Interviewer: The starting design is a nanobody against a DUF1488 family protein from Hyphomicrobiales.

The target sequence is MATNPPSDETAAPRFVDCWVSREWRFTLGLDRRTGGRFLSTPVSGAMSAAEFEAYFAISAEEYDRFRADPAAAGPLLELCRLGRADDRRIPENVT

The nanobody sequence is QVQLAESGGGLVQPGGSLRLSCSASGGISKIYAMGWYRQAPGKQRELVASILLSSSGITNYADSVKGRFTISRDNVEKRVYLEMNNLKPEDTAVYYCNALSNSAEYWGQGTQVTVSS

Folding the sequences together gives this model.
């Protein structure tokens, strides 16, 4: 019946991927809800072997540095994967 | 459930300064970010600045205010400040405090900032 595609297309994605490091397995981007930058990377749940993408806030300086030198993200990536970066963790769901 | 209270707006001459304050109260334990948006007549609401309330304290600014505005916070009371320096007529707008939780987004009622000779 009558479709209303504009409503789906006006719900712009919150996280906008800007750049990907395949070697270090992370993505850099923009969180449109806060205007901030993020680093995302696959992490594992405590009781699951399956990985899921988790999002972590980073500063504009960190974004520029990791973009220029992805290896510099190594220490942060280790904290993310060990579950020790909750101070940066961005909630993905509002409800 | 979360209530946001802004203060500090007013009339100021170009080149002047103002400091906005916003406090959050109520069910505030899950608020992870706060910030300021502004809306001028006939324009869309735009982000001015944001700050994370975690120990990371990461801030972000709109390009139009970088170097002139500073956001800061008081972690203990879920309060944020916006120090606005070198104000220009184009900064005239209603400024809204915003807070983000895992489940919701909260807005204050707004405070008017007018920069005029």
């Amino acid at each position: 019946m009558a479709t209303n595609p504009p409503s789906d297309e006006t719900a712009a994605p919150r996280f906008v991927d800007c750049w990907v490091s395949r070697e270090w397995r992370f993505t850099l981007g923009l969180d449109r809800r806060t205007g901030g930058r993020f680093l995302s990377t696959p992490v594992s749940g405590a009781m699951s072997a399956a990985e899921f993408e988790a999002y972590f806030a980073i500063s504009a300086e960190e974004y520029d540095r990791f973009r220029a030198d992805p290896a510099a993200a190594g220490p942060l990536l280790e904290l993310c994967r060990l579950g020790r970066a909750d101070d940066r963790r961005i909630p993905e769901n509002v409800t | 459930q979360v209530q946001l209270a802004e203060s500090g707006g007013g009339l100021v001459q170009p080149g002047g300064s103002l400091r906005l304050s916003c406090s959050a109260s109520g069910g505030i334990s899950k608020i992870y970010a706060m910030g300021w948006y502004r809306q001028a007549p006939g324009k869309q609401r735009e982000l001015v600045a944001s700050i994370l309330l975690s120990s990371s304290g990461i801030t972000n600014y709109a390009d139009s205010v970088k170097g002139r505005f500073t956001i800061s916070r008081d972690n203990v009371e879920k309060r944020v400040y916006l120090e606005m320096n070198n104000l220009k007529p184009e900064d005239t707008a209603v400024y809204y405090c915003n807070a983000l939780s895992n489940s919701a987004e909260y807005w204050g009622q707004g405070t008017q900032v007018t920069v005029s000779s």

How does it sit?

Designer: Mostly against target loops. Numbering each chain sequentially, CDR1's Tyr32 meets the target's Arg14 and Pro91, while CDR2 reaches Thr34, Ala57, Ile58 and Asp87. CDR3 contacts Arg33 and Pro91, and the framework lies along target residues 33 to 36. All structures and effects here come from a prediction model, with no binding measured.

Interviewer: The first step is S50D/N102Y. What do those binder positions touch?

Designer: Ser50 hydrogen-bonds to the backbone of target Thr34, and Asn102 rests against Pro91. The pair ranks lower, with no reliable pose. Aspartate cannot donate a hydrogen bond as serine can, but either substitution could be responsible.

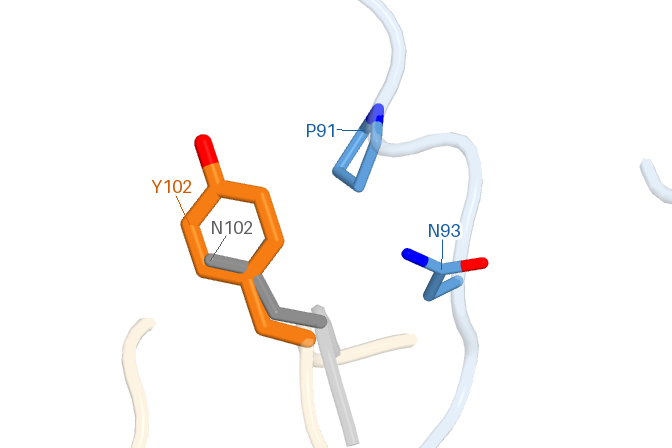
N102Y near target Pro91 and Asn93, overlaid on the earlier pose, with the old side chain gray, the new one orange and target residues blue. Only one of the repeated predictions is pictured each time, with dashes for its possible hydrogen bonds; a bond that most other predictions lack is treated as absent in the text.

Interviewer: What about S50G/I58Y/A104N?

Designer: Besides Ser50's bond, this involves the binder's Ile58, lying against the target's Ala57 and Ile58, and Ala104, which grazes Arg33 and Val94. It underperforms in silico. The model cannot place it confidently, so the cause stays open.

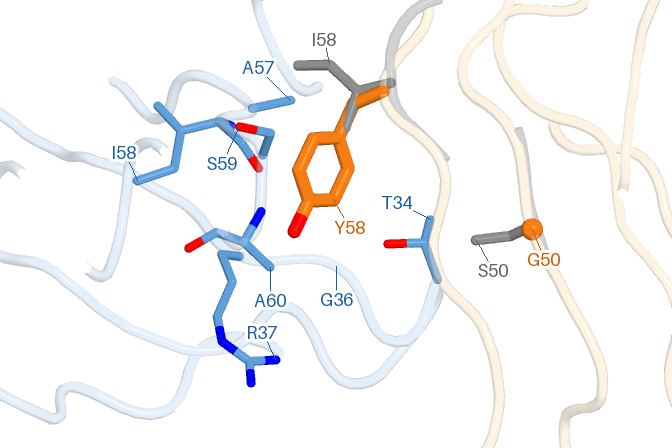
I58Y and S50G near target Thr34, Ala57 and Ile58.

Interviewer: And S101H/N102R, both in CDR3?

Designer: Ser101 has no lasting target contact, and Asn102 touches Pro91. The change is predicted to be harmless, ranking about level, so the baseline stays. His101 finds no steady partner, and Arg102 only brushes Pro91 and Asn93, suggesting that asparagine's contact is dispensable.

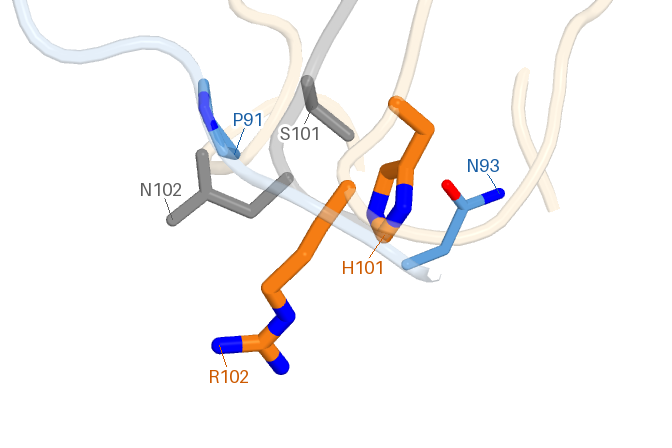
N102R and S101H with target Pro91 and Asn93.

Interviewer: How does Y32M/S103T/E105Q fare?

Designer: Tyr32 hydrogen-bonds to target Arg14 and contacts Pro91, Ser103 skims Val94 and Thr95, and Glu105 forms a salt bridge with Arg33. The calculation disfavors the set, and no dependable pose emerges. Losing the ring or the charge might matter, but they aren't separated.

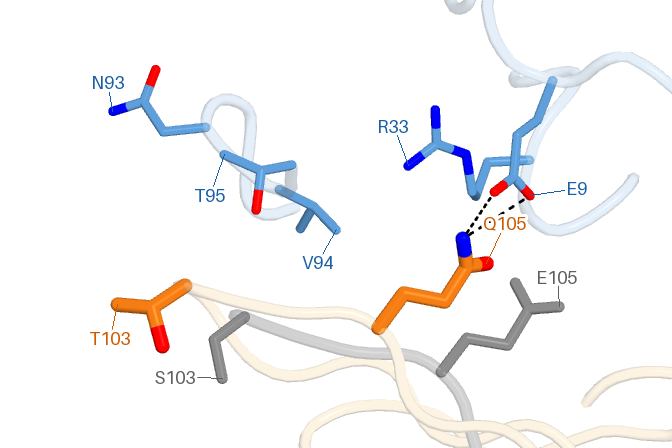
E105Q and S103T near target Arg33, Val94 and Thr95.

Interviewer: Next is S101Y/E105P.

Designer: That replaces the unengaged Ser101 and the salt-bridging Glu105. It ranks higher and becomes the baseline. Tyr101 has no steady contact and Pro105 hardly reaches Arg33, but the pose shifts. Binder Tyr32 gains target Ile90, Leu47 meets Thr34, and Ser103's backbone bonds to Arg33, while the Tyr32–Arg14 and Asn102–Pro91 contacts go. The benefit may come from that repositioning.

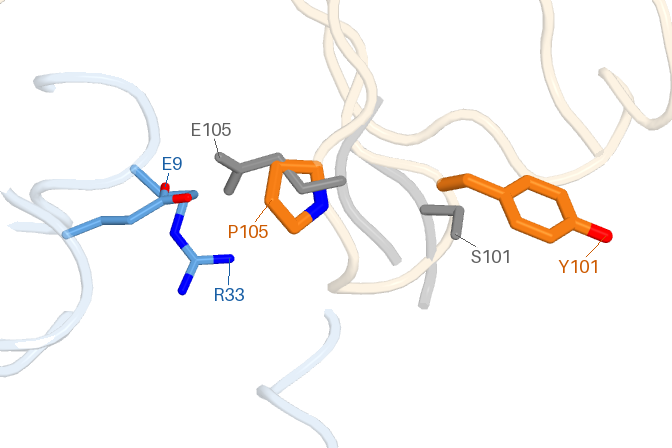
E105P and S101Y with target Glu9 and Arg33.

Interviewer: From there, I58V/L100K?

Designer: Binder Ile58 covers target residues 57 to 59, and Leu100 leans against Arg33. This is predicted to be very harmful, leaving no trustworthy pose. Lysine might repel Arg33, and valine offers less surface.

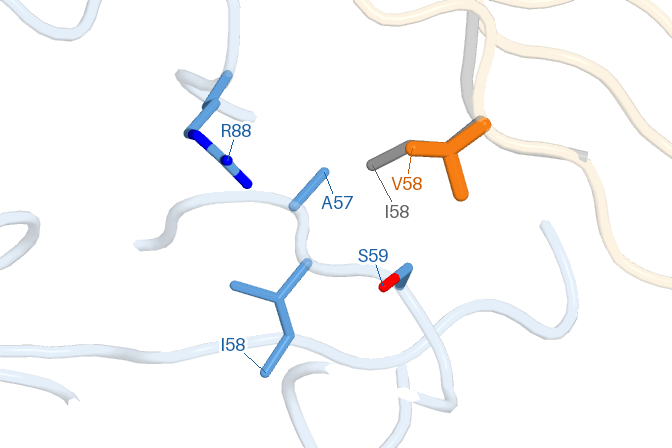
I58V near target Ala57, Ile58 and Ser59.

Interviewer: What happens with Y32W/L52Y?

Designer: Tyr32 sits against target Ile90 and Pro91, while Leu52 only grazes Thr34 and Ala57. The pair outperforms the baseline in silico and is kept. Trp32 adds contact with Thr34, and Tyr52 hydrogen-bonds to Thr34 while nestling against it and Ala57. The pose shifts, costing Ser103 its contacts with Arg33 and Glu92. The larger rings plausibly fill the interface better.

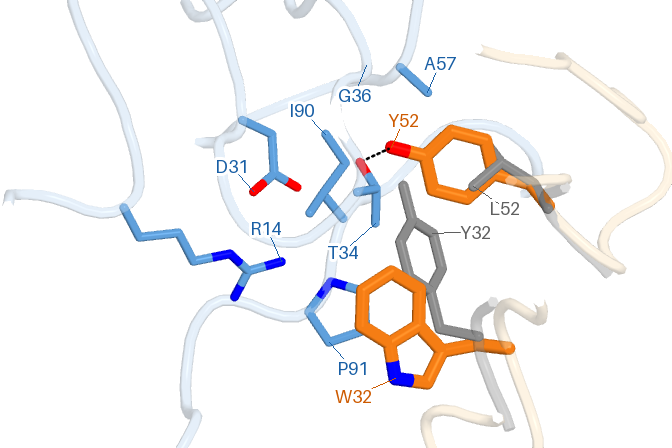
Y32W and L52Y among target Thr34, Ala57, Ile90 and Pro91.

Interviewer: And L100Y alone?

Designer: Leu100 rests against target Arg33. The substitution ranks lower, although Tyr100 keeps that contact, bonds to Arg33's backbone and reaches Thr34. Those contacts don't explain the drop; perhaps a compact side chain fits more easily.

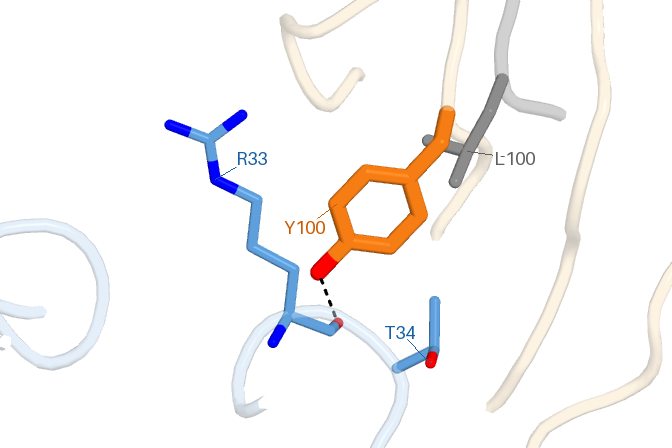
L100Y beside target Arg33 and Thr34.

Interviewer: Then comes W32Y/Y52K/I58T.

Designer: Trp32 touches target Thr34, Ile90 and Pro91, Tyr52 bonds to Thr34, and binder Ile58 meets Ala57 and Ile58. The calculation strongly disfavors this and cannot settle on a pose. Reduced hydrophobic contact is a possible cause.

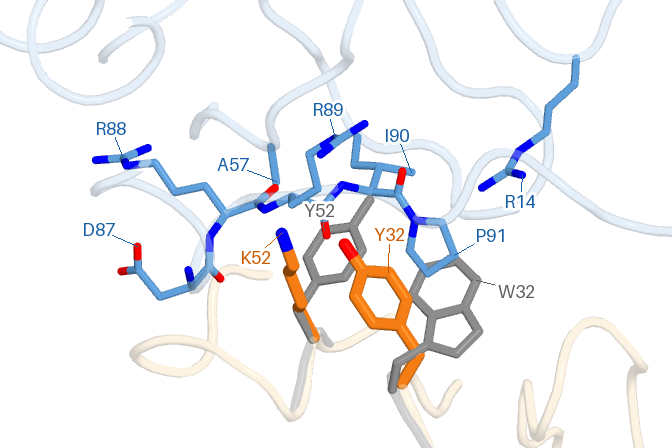
W32Y and Y52K near target Ala57, Ile90 and Pro91.

Interviewer: How about W32Y/S54N/A104D?

Designer: Trp32 has those same partners, Ser54 touches target Asp87 and bonds to its backbone, and Ala104 has no steady contact. The variant underperforms in silico. Tyr32 regains Arg14 and keeps Pro91, Tyr52 bonds to Asp31, and Ser103 recovers Arg33. However, Asn54 only brushes Asp87 and Arg89, and Asp104 scarcely reaches Arg33. Looser contact around Asp87 may outweigh the gains.

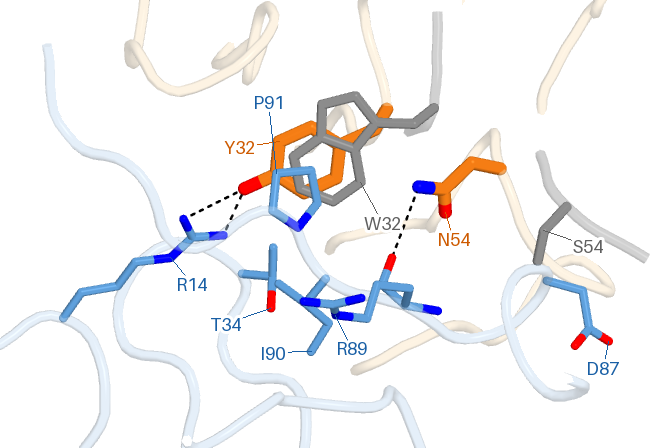
W32Y and S54N with target Arg14, Asp87 and Pro91.

Interviewer: What does W32H/S56K/P105E do?

Designer: Beforehand, Trp32 spans target Thr34, Ile90 and Pro91, Ser56 skims Asp87 and Arg88, and Pro105 skims Arg33. The set is predicted to be helpful and is carried forward. His32 bonds to Arg14 and touches Pro91. Lys56 makes a backbone-to-backbone bond with Asp87 and lies along Arg88 despite their like charges. Tyr52 gains Asp31 and Ile90, while Glu105 only grazes Arg33. A closer CDR2 fit may contribute, though no substitution earns credit alone.

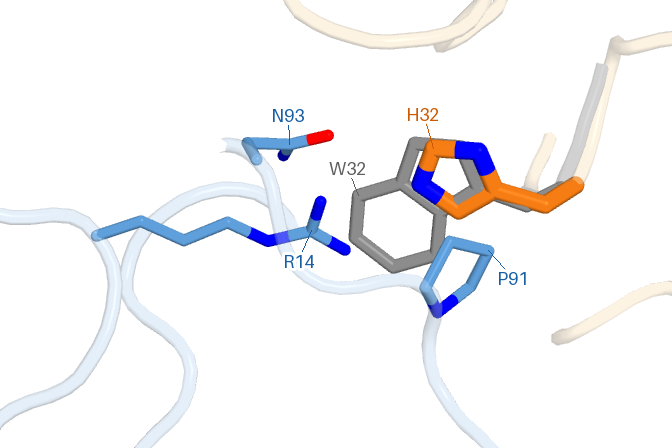
W32H with target Arg14, Pro91 and Asn93.

Interviewer: And S54A, which removes a hydroxyl?

Designer: Ser54 contacts target Asp87 and hydrogen-bonds to its backbone. Alanine is favored by the calculation and joins the baseline. It tucks against both Asp87 and Arg88. With Lys56 also bonding to that backbone, a small, snug side chain seems more useful than the hydroxyl.

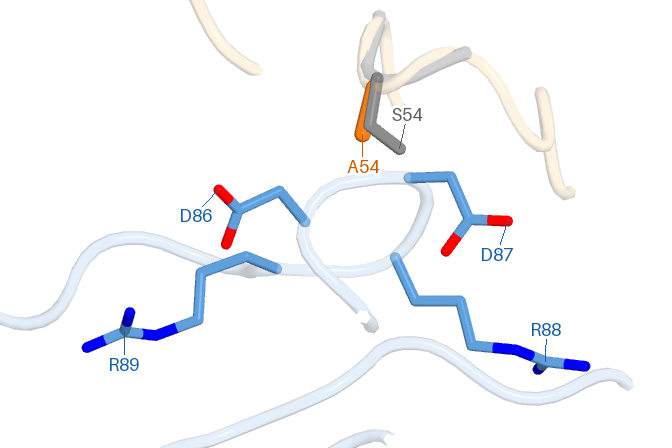
S54A beside target residues Asp86 through Arg89.

Interviewer: Back in CDR3, N102I?

Designer: Asn102 now just brushes target Arg14. The substitution ranks far lower. Ile102 contacts Pro91, but binder Ala54 loses Asp87 and Arg88, so the new contact may come at the expense of CDR2's fit.

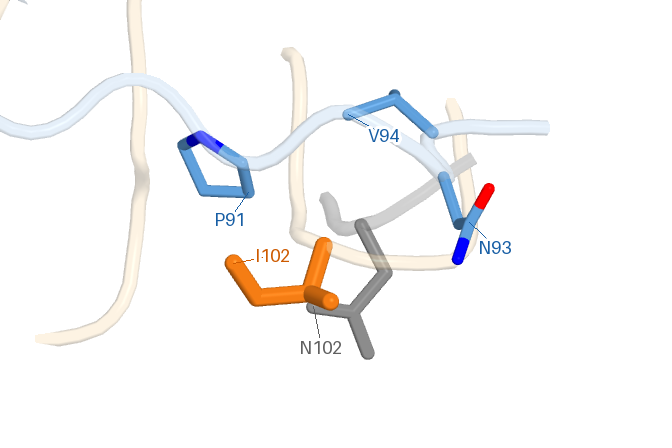
N102I near target Pro91, Asn93 and Val94.

Interviewer: What about S103Q/E105P?

Designer: Ser103 rests against target Asn93, and Glu105 hardly touches Arg33. The calculation is about neutral, and the baseline stands. Gln103 lightly touches Arg33 and residues 93 to 95, and Pro105 remains marginal. This edge seems tolerant.

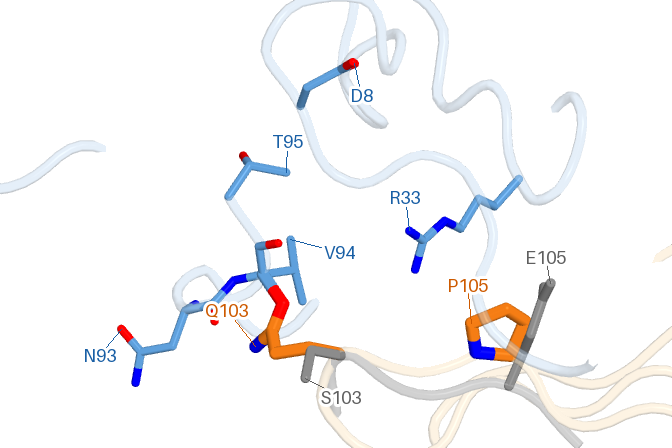
S103Q and E105P near target Arg33 and Asn93.

Interviewer: Next, Y52L/I58Y.

Designer: Tyr52 bonds to target Asp31 and Thr34 and fits among Thr34, Ala57 and Ile90. Binder Ile58 still meets Ala57 and Ile58. The pair underperforms badly in silico, with no convincing pose. Lost hydrogen bonds or crowding at 58 could each explain it.

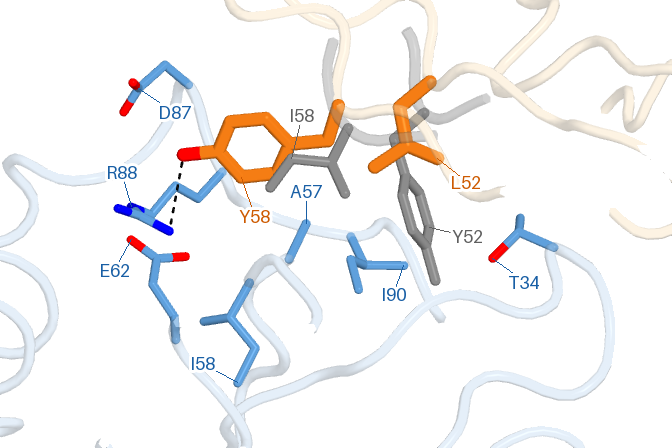
I58Y and Y52L near target Thr34, Ala57 and Ile58.

Interviewer: And Y52F by itself?

Designer: That keeps the ring but removes the hydroxyl available to target Asp31 and Thr34. It is predicted to be very harmful, and the model finds no secure placement. The hydroxyl appears central to this baseline, although earlier designs held a pose with leucine there.

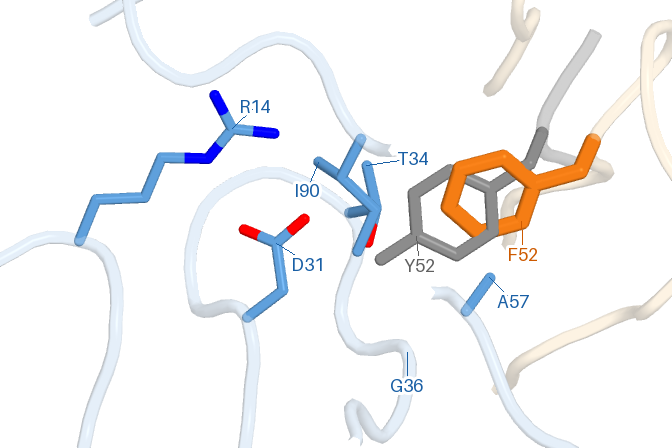
Y52F among target Asp31, Thr34, Ala57 and Ile90.

Interviewer: Which design comes out best overall?

Designer: The one carrying Y32H/L52Y/S54A/S56K/S101Y, with Glu105 restored. It ranks far higher than the start and has a confidently predicted interface.

Its sequence is QVQLAESGGGLVQPGGSLRLSCSASGGISKIHAMGWYRQAPGKQRELVASIYLASKGITNYADSVKGRFTISRDNVEKRVYLEMNNLKPEDTAVYYCNALYNSAEYWGQGTQVTVSS

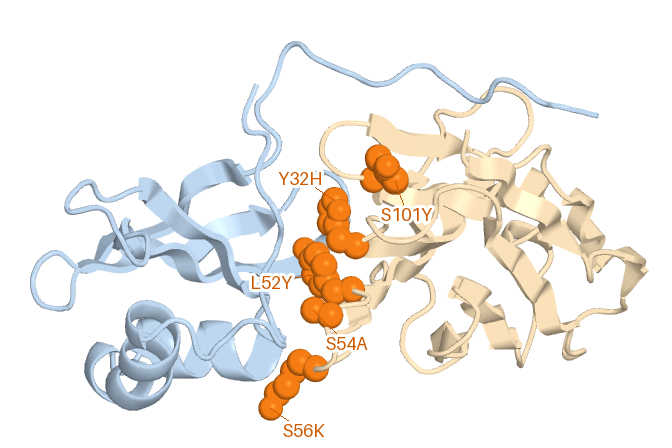
The final complex, with the target pale blue, the binder pale orange and side chains differing from the start as orange spheres.

Interviewer: So what does this target want from a binder?

Designer: The predictions favor a close-fitting CDR2: tyrosine at 52, bonding to target Asp31 and Thr34, and a small alanine at 54 against Asp87 and Arg88. The backbones of Ser55 and Lys56 also bond to Asp87. Histidine at 32 bridges Arg14 and Pro91, though it and Lys56 appear only together.

They also favor leucine at 100 against Arg33. Keeping Ser50 and the binder's Ile58 looks prudent, although neither is changed alone. Framework Tyr37, Leu47 and Asn60 support the target's 33 to 36 stretch, while positions 103 and 105 seem more forgiving.

The predictions argue against removing Tyr52's hydroxyl, or placing tyrosine at 100 or isoleucine at 102. Those last two add local contacts yet rank lower, so each new contact has to be judged by the fit of the whole interface.